Refining a nanobody against VacJ

The target was VacJ from Pseudomonadota, in a sequence that may represent a single domain of the protein. Its site combined loops and helices, with hydrophobic side chains set among many acidic ones.

Target sequence: MYEINRSLAIIKPKQQFQEWLATCIDPAPDVTLEELRKDATALLIPEFDDEESALQFVYSNFGALFERELEDWVVDESLWPASRSLKLFKEWFDIEIHSMVTDMVEDDFANMQVPSLSLH

Starting nanobody: EVQLVESGGGLVQPGGSLRLSCTTSTSFSRRMLMGWYRQAPGKQRELVASITSRGSTNYADSMKGRFTISRDNARNTVFLEMNNLTTEDTAVYYCNAELIILAKPVGSYWGQGTQVTVSS

A model of the two together, with the target as the first chain:
């Protein structure tokens, strides 16, 4: 098992995200806010000395992170909130920071770049 | 509203092959598990194969080696390649999409089905 030079951020949906999701998918998914938060997106981020610095890193990337969270469930961008400000991001998501991350797997990561796709 | 449309069914002789296609009305989300099920007369609907958004596949034991599931995200299409067909494979084949969280379905969407008939 290995210590890695990364911290972890968890993007935990709030009530506003769940309410949006219920309006976009018909029939609405049978999912509670508790379930959404239990299987939330985990991000490997750089190591930081304090929580505030780690949060600033996440928030400096909020636009892309917001889009990925929406796309996980709804790929039709016409259904996304039109104004995706940092204020809205904070209203829709809590960010949970974890400083101690251990890799239990001896193999190197298999990495795949997330493609940016243009649909016509 | 998620709509699934199957095609590629028909009449085939024993030992023959068919390729089923399923096209969705919207792009696949990363939370969708896509699958093929079948229902023979007088029998319950059974899983044939499933594929995750990351491409991991699962097959019912009786289909291993004969059937292959694949997906084309750019075309919103899932395929089932069926080889070495026998009369026991005669059934209506259904495309299915499931929204998954914590490894359990929270929404399920079905196509209308396509008939596969294997007879001499």
């Amino acid at each position: 098992m290995y210590e890695i030079n990364r911290s972890l951020a968890i993007i935990k949906p709030k009530q506003q995200f769940q309410e949006w999701l219920a309006t976009c998918i018909d029939p609405a998914p049978d999912v509670t806010l508790e379930e959404l938060r239990k299987d939330a997106t985990a991000l490997l981020i750089p190591e930081f000395d304090d929580e505030e610095s780690a949060l600033q890193f996440v928030y400096s990337n909020f636009g892309a992170l917001f889009e990925r969270e929406l796309e996980d469930w709804v790929v039709d961008e016409s259904l996304w909130p039109a104004s995706r400000s940092l204020k809205l991001f904070k209203e829709w998501f809590d960010i949970e920071i974890h400083s101690m991350v251990t890799d239990m797997v001896e193999d190197d990561f298999a990495n795949m770049q997330v493609p940016s796709l243009s649909l016509h | 509203e998620v709509q699934l449309v199957e095609s590629g069914g028909g009449l085939v002789q024993p030992g023959g092959s068919l390729r089923l296609s399923c096209t969705t009305s919207t792009s696949f989300s990363r939370r969708m598990l896509m699958g093929w099920y079948r229902q023979a007369p007088g029998k319950q609907r059974e899983l044939v194969a499933s594929i995750t958004s990351r491409g991991s596949t699962n097959y019912a034991d009786s289909m291993k080696g004969r059937f292959t599931i694949s997906r084309d995200n750019a075309r919103n299409t899932v395929f089932l390649e069926m080889n070495n067909l026998t009369t026991e494979d005669t059934a209506v084949y259904y495309c299915n999409a499931e929204l998954i969280i914590l490894a359990k379905p929270v929404g399920s969407y079905w196509g209308q089905g396509t008939q596969v008939t294997v007879s001499s």

Numbering runs sequentially along each chain rather than by an antibody scheme. All structures and binding effects here were computed, and would need testing by experiment.

At the outset, the nanobody's CDR1 lay along the target's R68 to V75 and reached D39. CDR3 covered the target's I25 to V31 loop and E35 to D39, and both CDRs touched W73. Each round made substitutions in the template, the best nanobody so far.

In the first round, L99Y/K104R in CDR3 was predicted to bind better. Y99 packed on the target's I25 and W73, as leucine had. R104 kept the salt bridge to the target's E35 and added a hydrogen bond to its D30 backbone, while the binder's S29 gained one to the W73 backbone. Arginine's extra hydrogen-bonding capacity or tyrosine's broader face could have helped, and both entered the template.

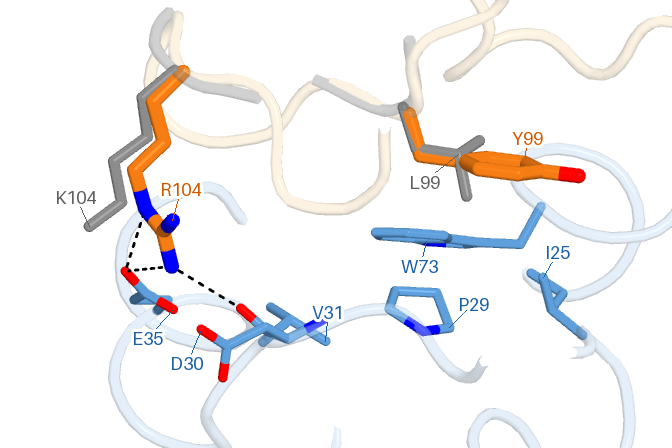
L99Y/K104R, with old side chains in gray, new ones in orange and target residues, including I25, D30, E35 and W73, in blue. Throughout, dashed lines are the polar contacts of just the one model drawn; the discussion ignores those that don't recur across predictions.

R31K/R104H left predicted binding about the same. In CDR1, K31 retained the salt bridge to the target's D39 but lost the hydrogen bond to its backbone. H104 replaced arginine's bonds to the target's D30 and E35 with a hydrogen bond to E35. These polar contacts seemed to allow some latitude, and the template stood.

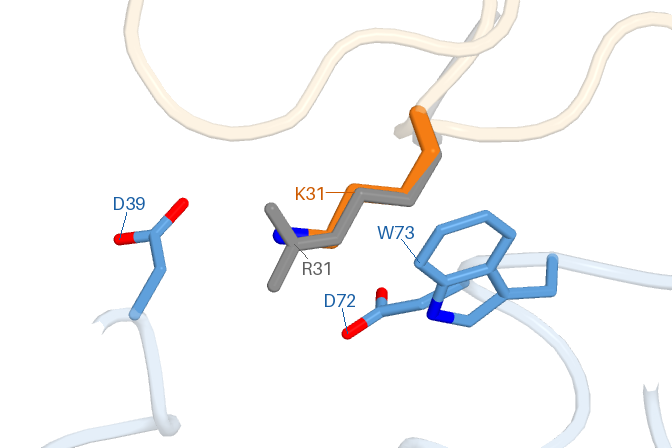
R31K with target D39, D72 and W73.

R104I/V106L was predicted to bind worse and was dropped. Isoleucine could not hydrogen-bond to the target's D30 or E35 and found no lasting contact. L106 held its backbone bond to D30 but no longer packed against it, and the binder's L102 came away from the target's E35 and K38. Losing a polar partner for E35 was a plausible cause, though neither substitution was tested alone.

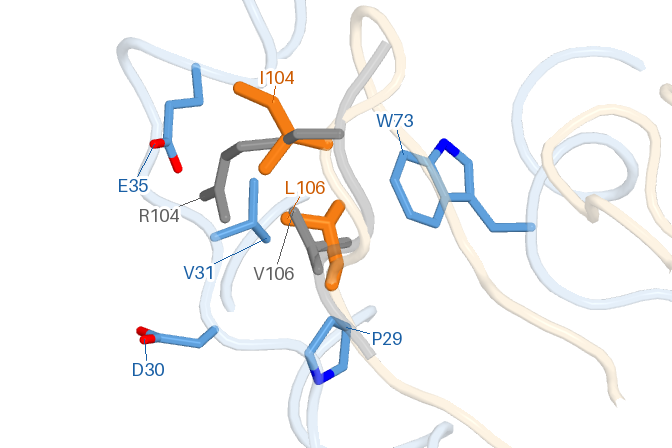
R104I/V106L with target P29, D30, V31, E35 and W73.

With Y109W in CDR3, predicted binding was essentially unchanged. Tyrosine had packed on the target's P27 and hydrogen-bonded to its backbone. Tryptophan covered I25 as well and bonded to the D26 backbone instead. Either ring apparently suited this loop, and tyrosine stayed.

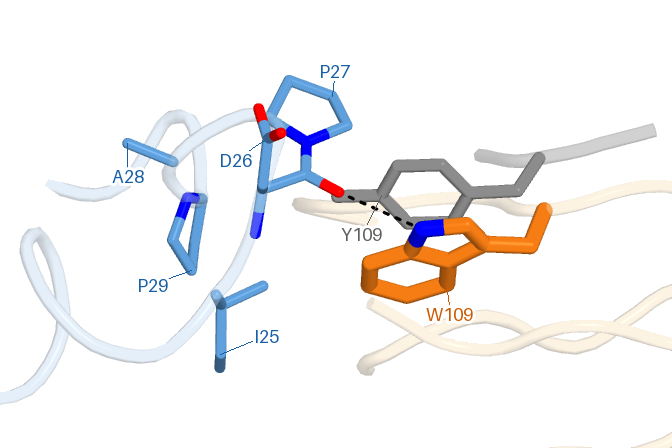
Y109W with target I25, D26 and P27.

R31K/R54Y also made no real difference to the prediction and was not kept. K31 again preserved the salt bridge to the target's D39. In CDR2, R54 had sat near the like charge of the target's R68, whereas tyrosine made no steady contact. Any relief of repulsion may have been offset, since the binder's I101 lost its packing on W73.

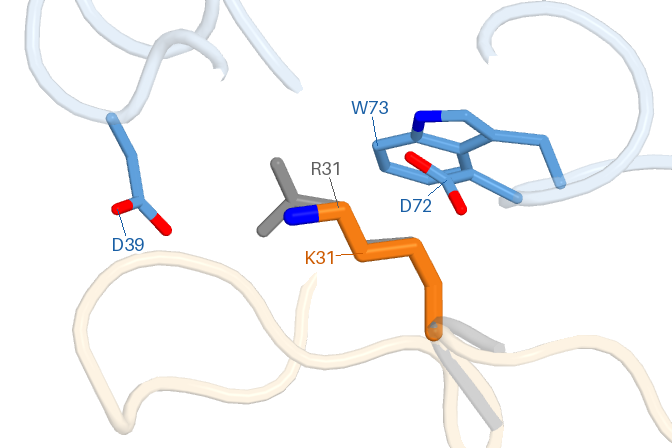
R31K with target D39, D72 and W73.

R30N in CDR1 was predicted to bind about as well as the template. Arginine had formed salt bridges with the target's E71 and D72 and a hydrogen bond to the R68 backbone, but lay close to R68's positive charge. Asparagine contacted only D72, through packing and hydrogen bonds. The lost attraction and lost repulsion may have cancelled, and R30 remained.

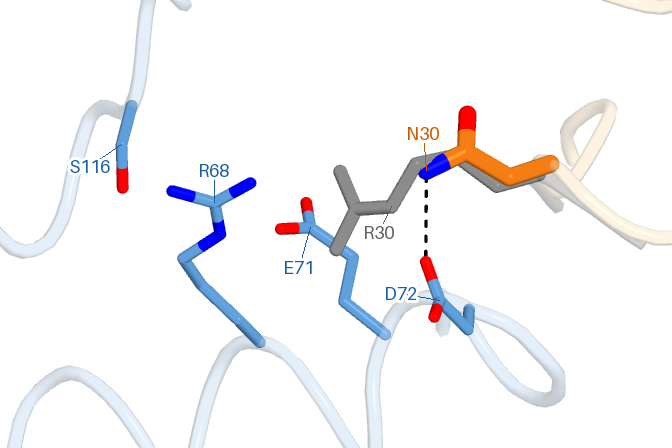
R30N with target R68, E71 and D72.

Predicted binding held level with S27T in CDR1. Serine and threonine both rested on the target's V75, so the added methyl found no new partner, and serine was retained.

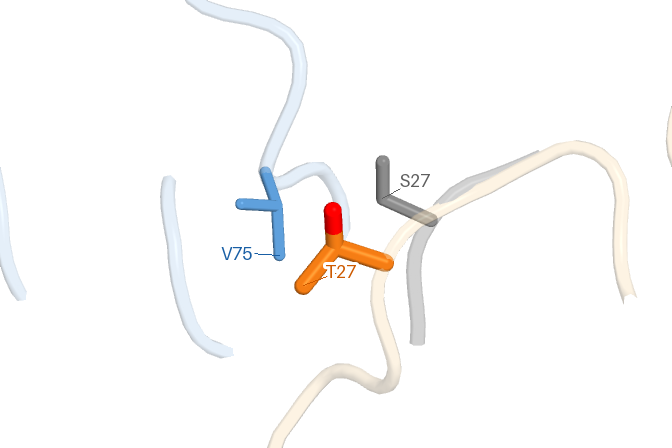
S27T with target V75.

V106I was likewise neutral in the prediction. Like valine, isoleucine packed on the target's P29, V31 and W73 and kept the backbone bond to D30, though it lost the packing on D30. This hydrophobic patch seemed to accept a slightly larger branched side chain without rewarding it, so valine stayed.

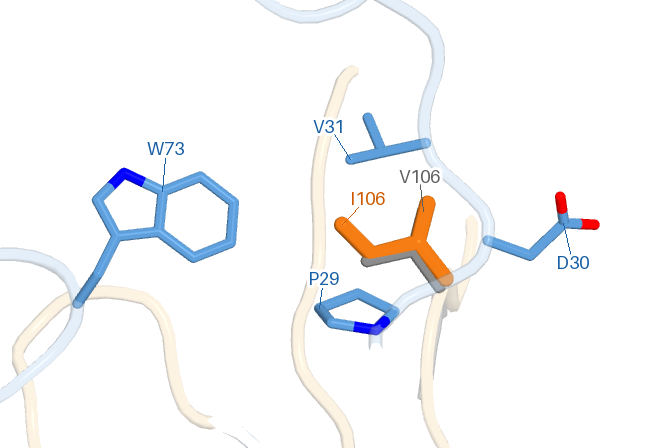
V106I with target P29, D30, V31 and W73.

Y99G/L102Y in CDR3 was predicted to bind far worse. In the template, Y99 lay on the target's I25 and W73, while L102 packed on E35, K38 and D39 and hydrogen-bonded to D39 through its backbone. The variant could not be placed reliably on the target, so its contacts were unknown. Glycine may have left a cavity, or tyrosine at 102 may have fitted poorly. The pair was discarded.

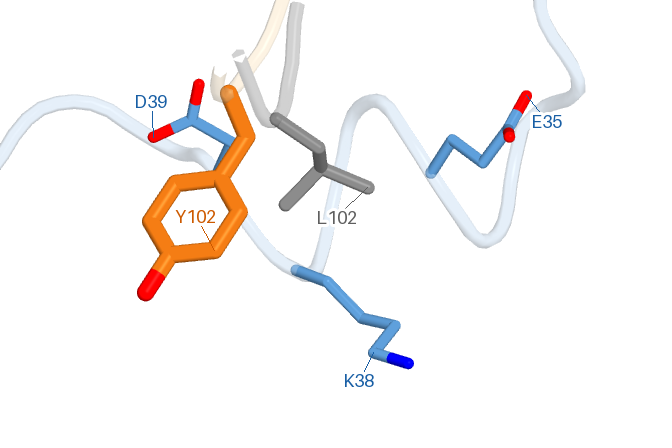
L102Y with target E35, K38 and D39.

S53G/A103N, in CDR2 and CDR3 respectively, was predicted to bind better. Neither position made sustained contact with the target before or after, so the contacts did not explain the gain. An effect on loop shape was conceivable, and both substitutions joined the template.

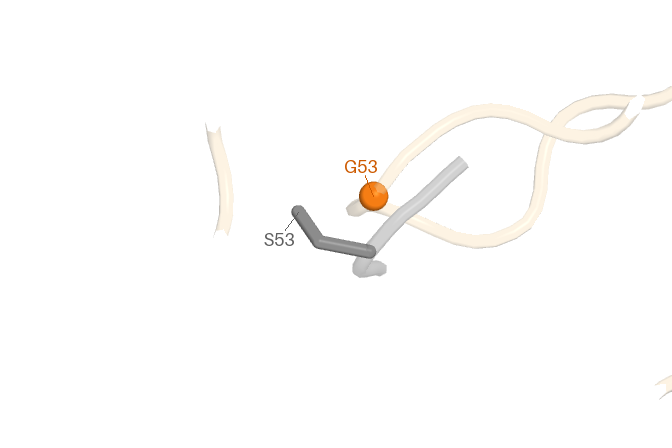
S53G, with no target residue near enough to draw.

For Y99K/L102M, the prediction was far worse binding. K99 touched the target's W73 and hydrogen-bonded to the D72 backbone, but left I25. M102 kept only the packing on D39, giving up E35, K38 and the backbone hydrogen bond. The binder's R31 gained a salt bridge to D72, while its E1 and V2 lost contacts with the target's D26. Placing a charge on a hydrophobic patch and loosening the hold on the helix could each have been costly, and the template was unchanged.

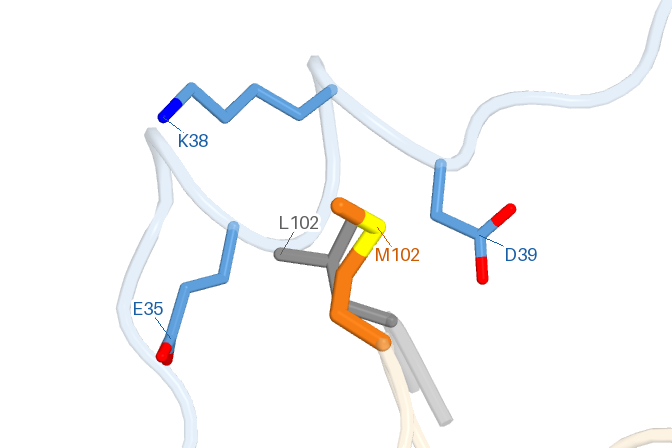
L102M with target E35, K38 and D39.

S27L/Y109V was also predicted to bind far worse and was set aside. L27 packed on the target's V75 as serine had, but V109 lost tyrosine's packing and hydrogen bond at the target's P27. The binder's N-terminus also withdrew from D26. Valine was probably too short to reach the loop, although a cost from leucine could not be excluded.

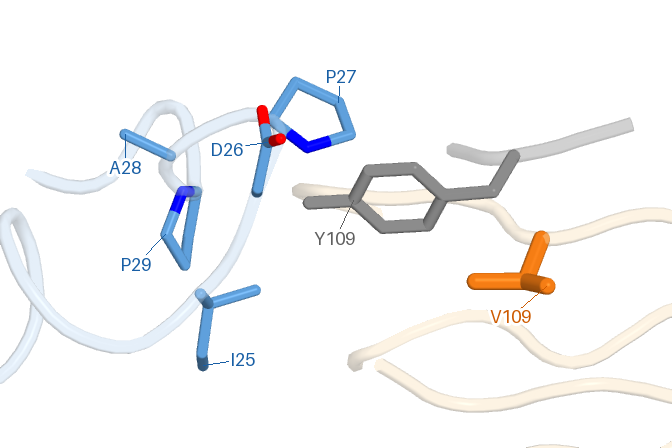
Y109V with target I25, D26 and P27.

I101L in CDR3 left predicted binding much as it was. Both isomers packed on the target's V31, E35, L36, D39 and W73, although the binder's R104 and V106 each lost a contact with D30. Hydrophobic bulk seemed to matter more here than branching, and isoleucine remained.

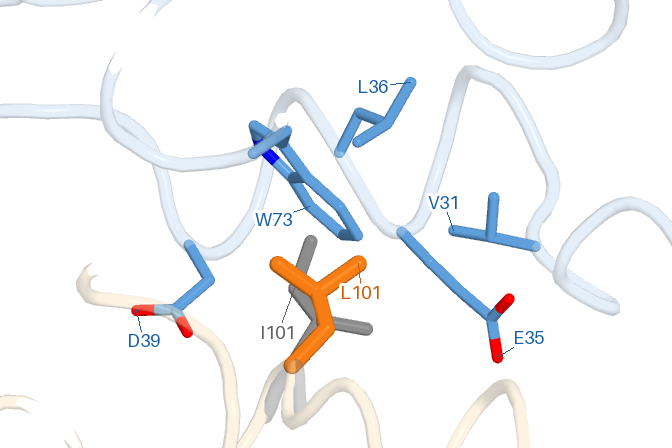
I101L with target V31, E35, L36, D39 and W73.

G107V in CDR3 was predicted to bind better. Glycine had only grazed the target's P29, whereas valine packed on I25, P27 and P29, probably filling unused hydrophobic space. The binder's Y109 also gained a hydrogen bond to the D26 backbone. Although the N-terminus lost contacts with D26 and I101 left the target's V31, V107 was carried into the template.

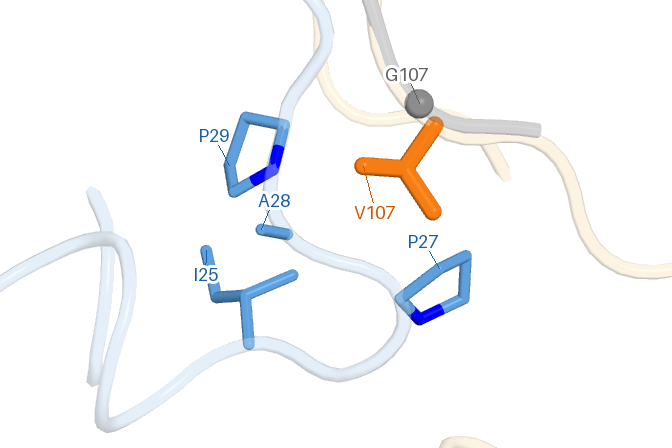
G107V with target I25, P27 and P29.

V107W gave a design predicted to bind far worse. Tryptophan still touched the target's I25 and P29, extended to L21, A28 and W73, and hydrogen-bonded to the P27 backbone. But CDR1 contacts shifted: the binder's S29 lost its hold on W73, and R30 exchanged its salt bridge with the target's E71 for one with E69. The ring was probably too large to fit without disturbing the rest of the interface, so valine stayed.

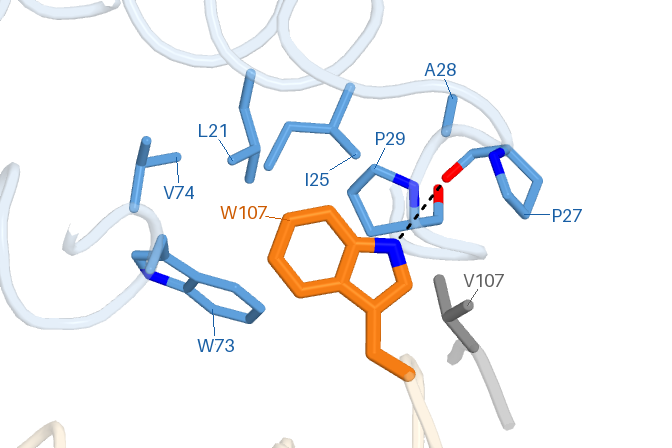
V107W with target L21, I25, P27, A28, P29 and W73.

F28M in CDR1 was predicted to bind worse and was not adopted. Both side chains merely brushed the target's V75, so direct contact offered little explanation. In CDR3, V106 lost its packing on W73, although Y99 and I101 gained contacts. Phenylalanine may have supported the shape of the binder's loops.

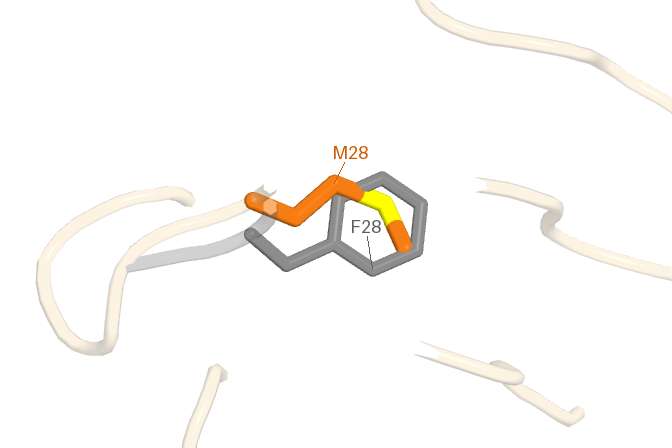
F28M, with no target residue within drawing range.

The best design overall carried S53G/L99Y/A103N/K104R/G107V. It was predicted to bind far better than the starting nanobody, with a confidently modelled interface.

Final nanobody: EVQLVESGGGLVQPGGSLRLSCTTSTSFSRRMLMGWYRQAPGKQRELVASITGRGSTNYADSMKGRFTISRDNARNTVFLEMNNLTTEDTAVYYCNAEYIILNRPVVSYWGQGTQVTVSS

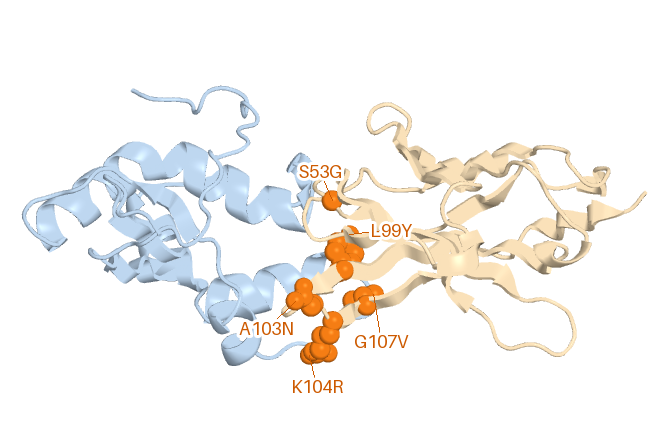
The final complex, with the target in pale blue, the binder in pale orange and side chains that differ from the start as orange spheres.

The predictions favored a well-fitted hydrophobic CDR3 over the target's I25, P27, P29, L36 and W73. That meant tyrosine at binder position 99, isoleucine or leucine at 101, valine or isoleucine at 106, valine at 107 and a hydrogen-bonding aromatic at 109, with L102 against the neighboring helix. On the acidic rim, they favored a polar partner for the target's E35 at binder position 104 and a positive side chain at 31 facing D39, while position 30 accepted arginine or asparagine against D72. F28 and the G53/N103 pair were worth keeping despite little or no direct contact. The predictions argued against tryptophan at 107 and methionine at 28. Less certainly, because these were changed only in pairs, they argued against replacing Y99 or L102 in the ways tried, shortening 109 or making 104 nonpolar.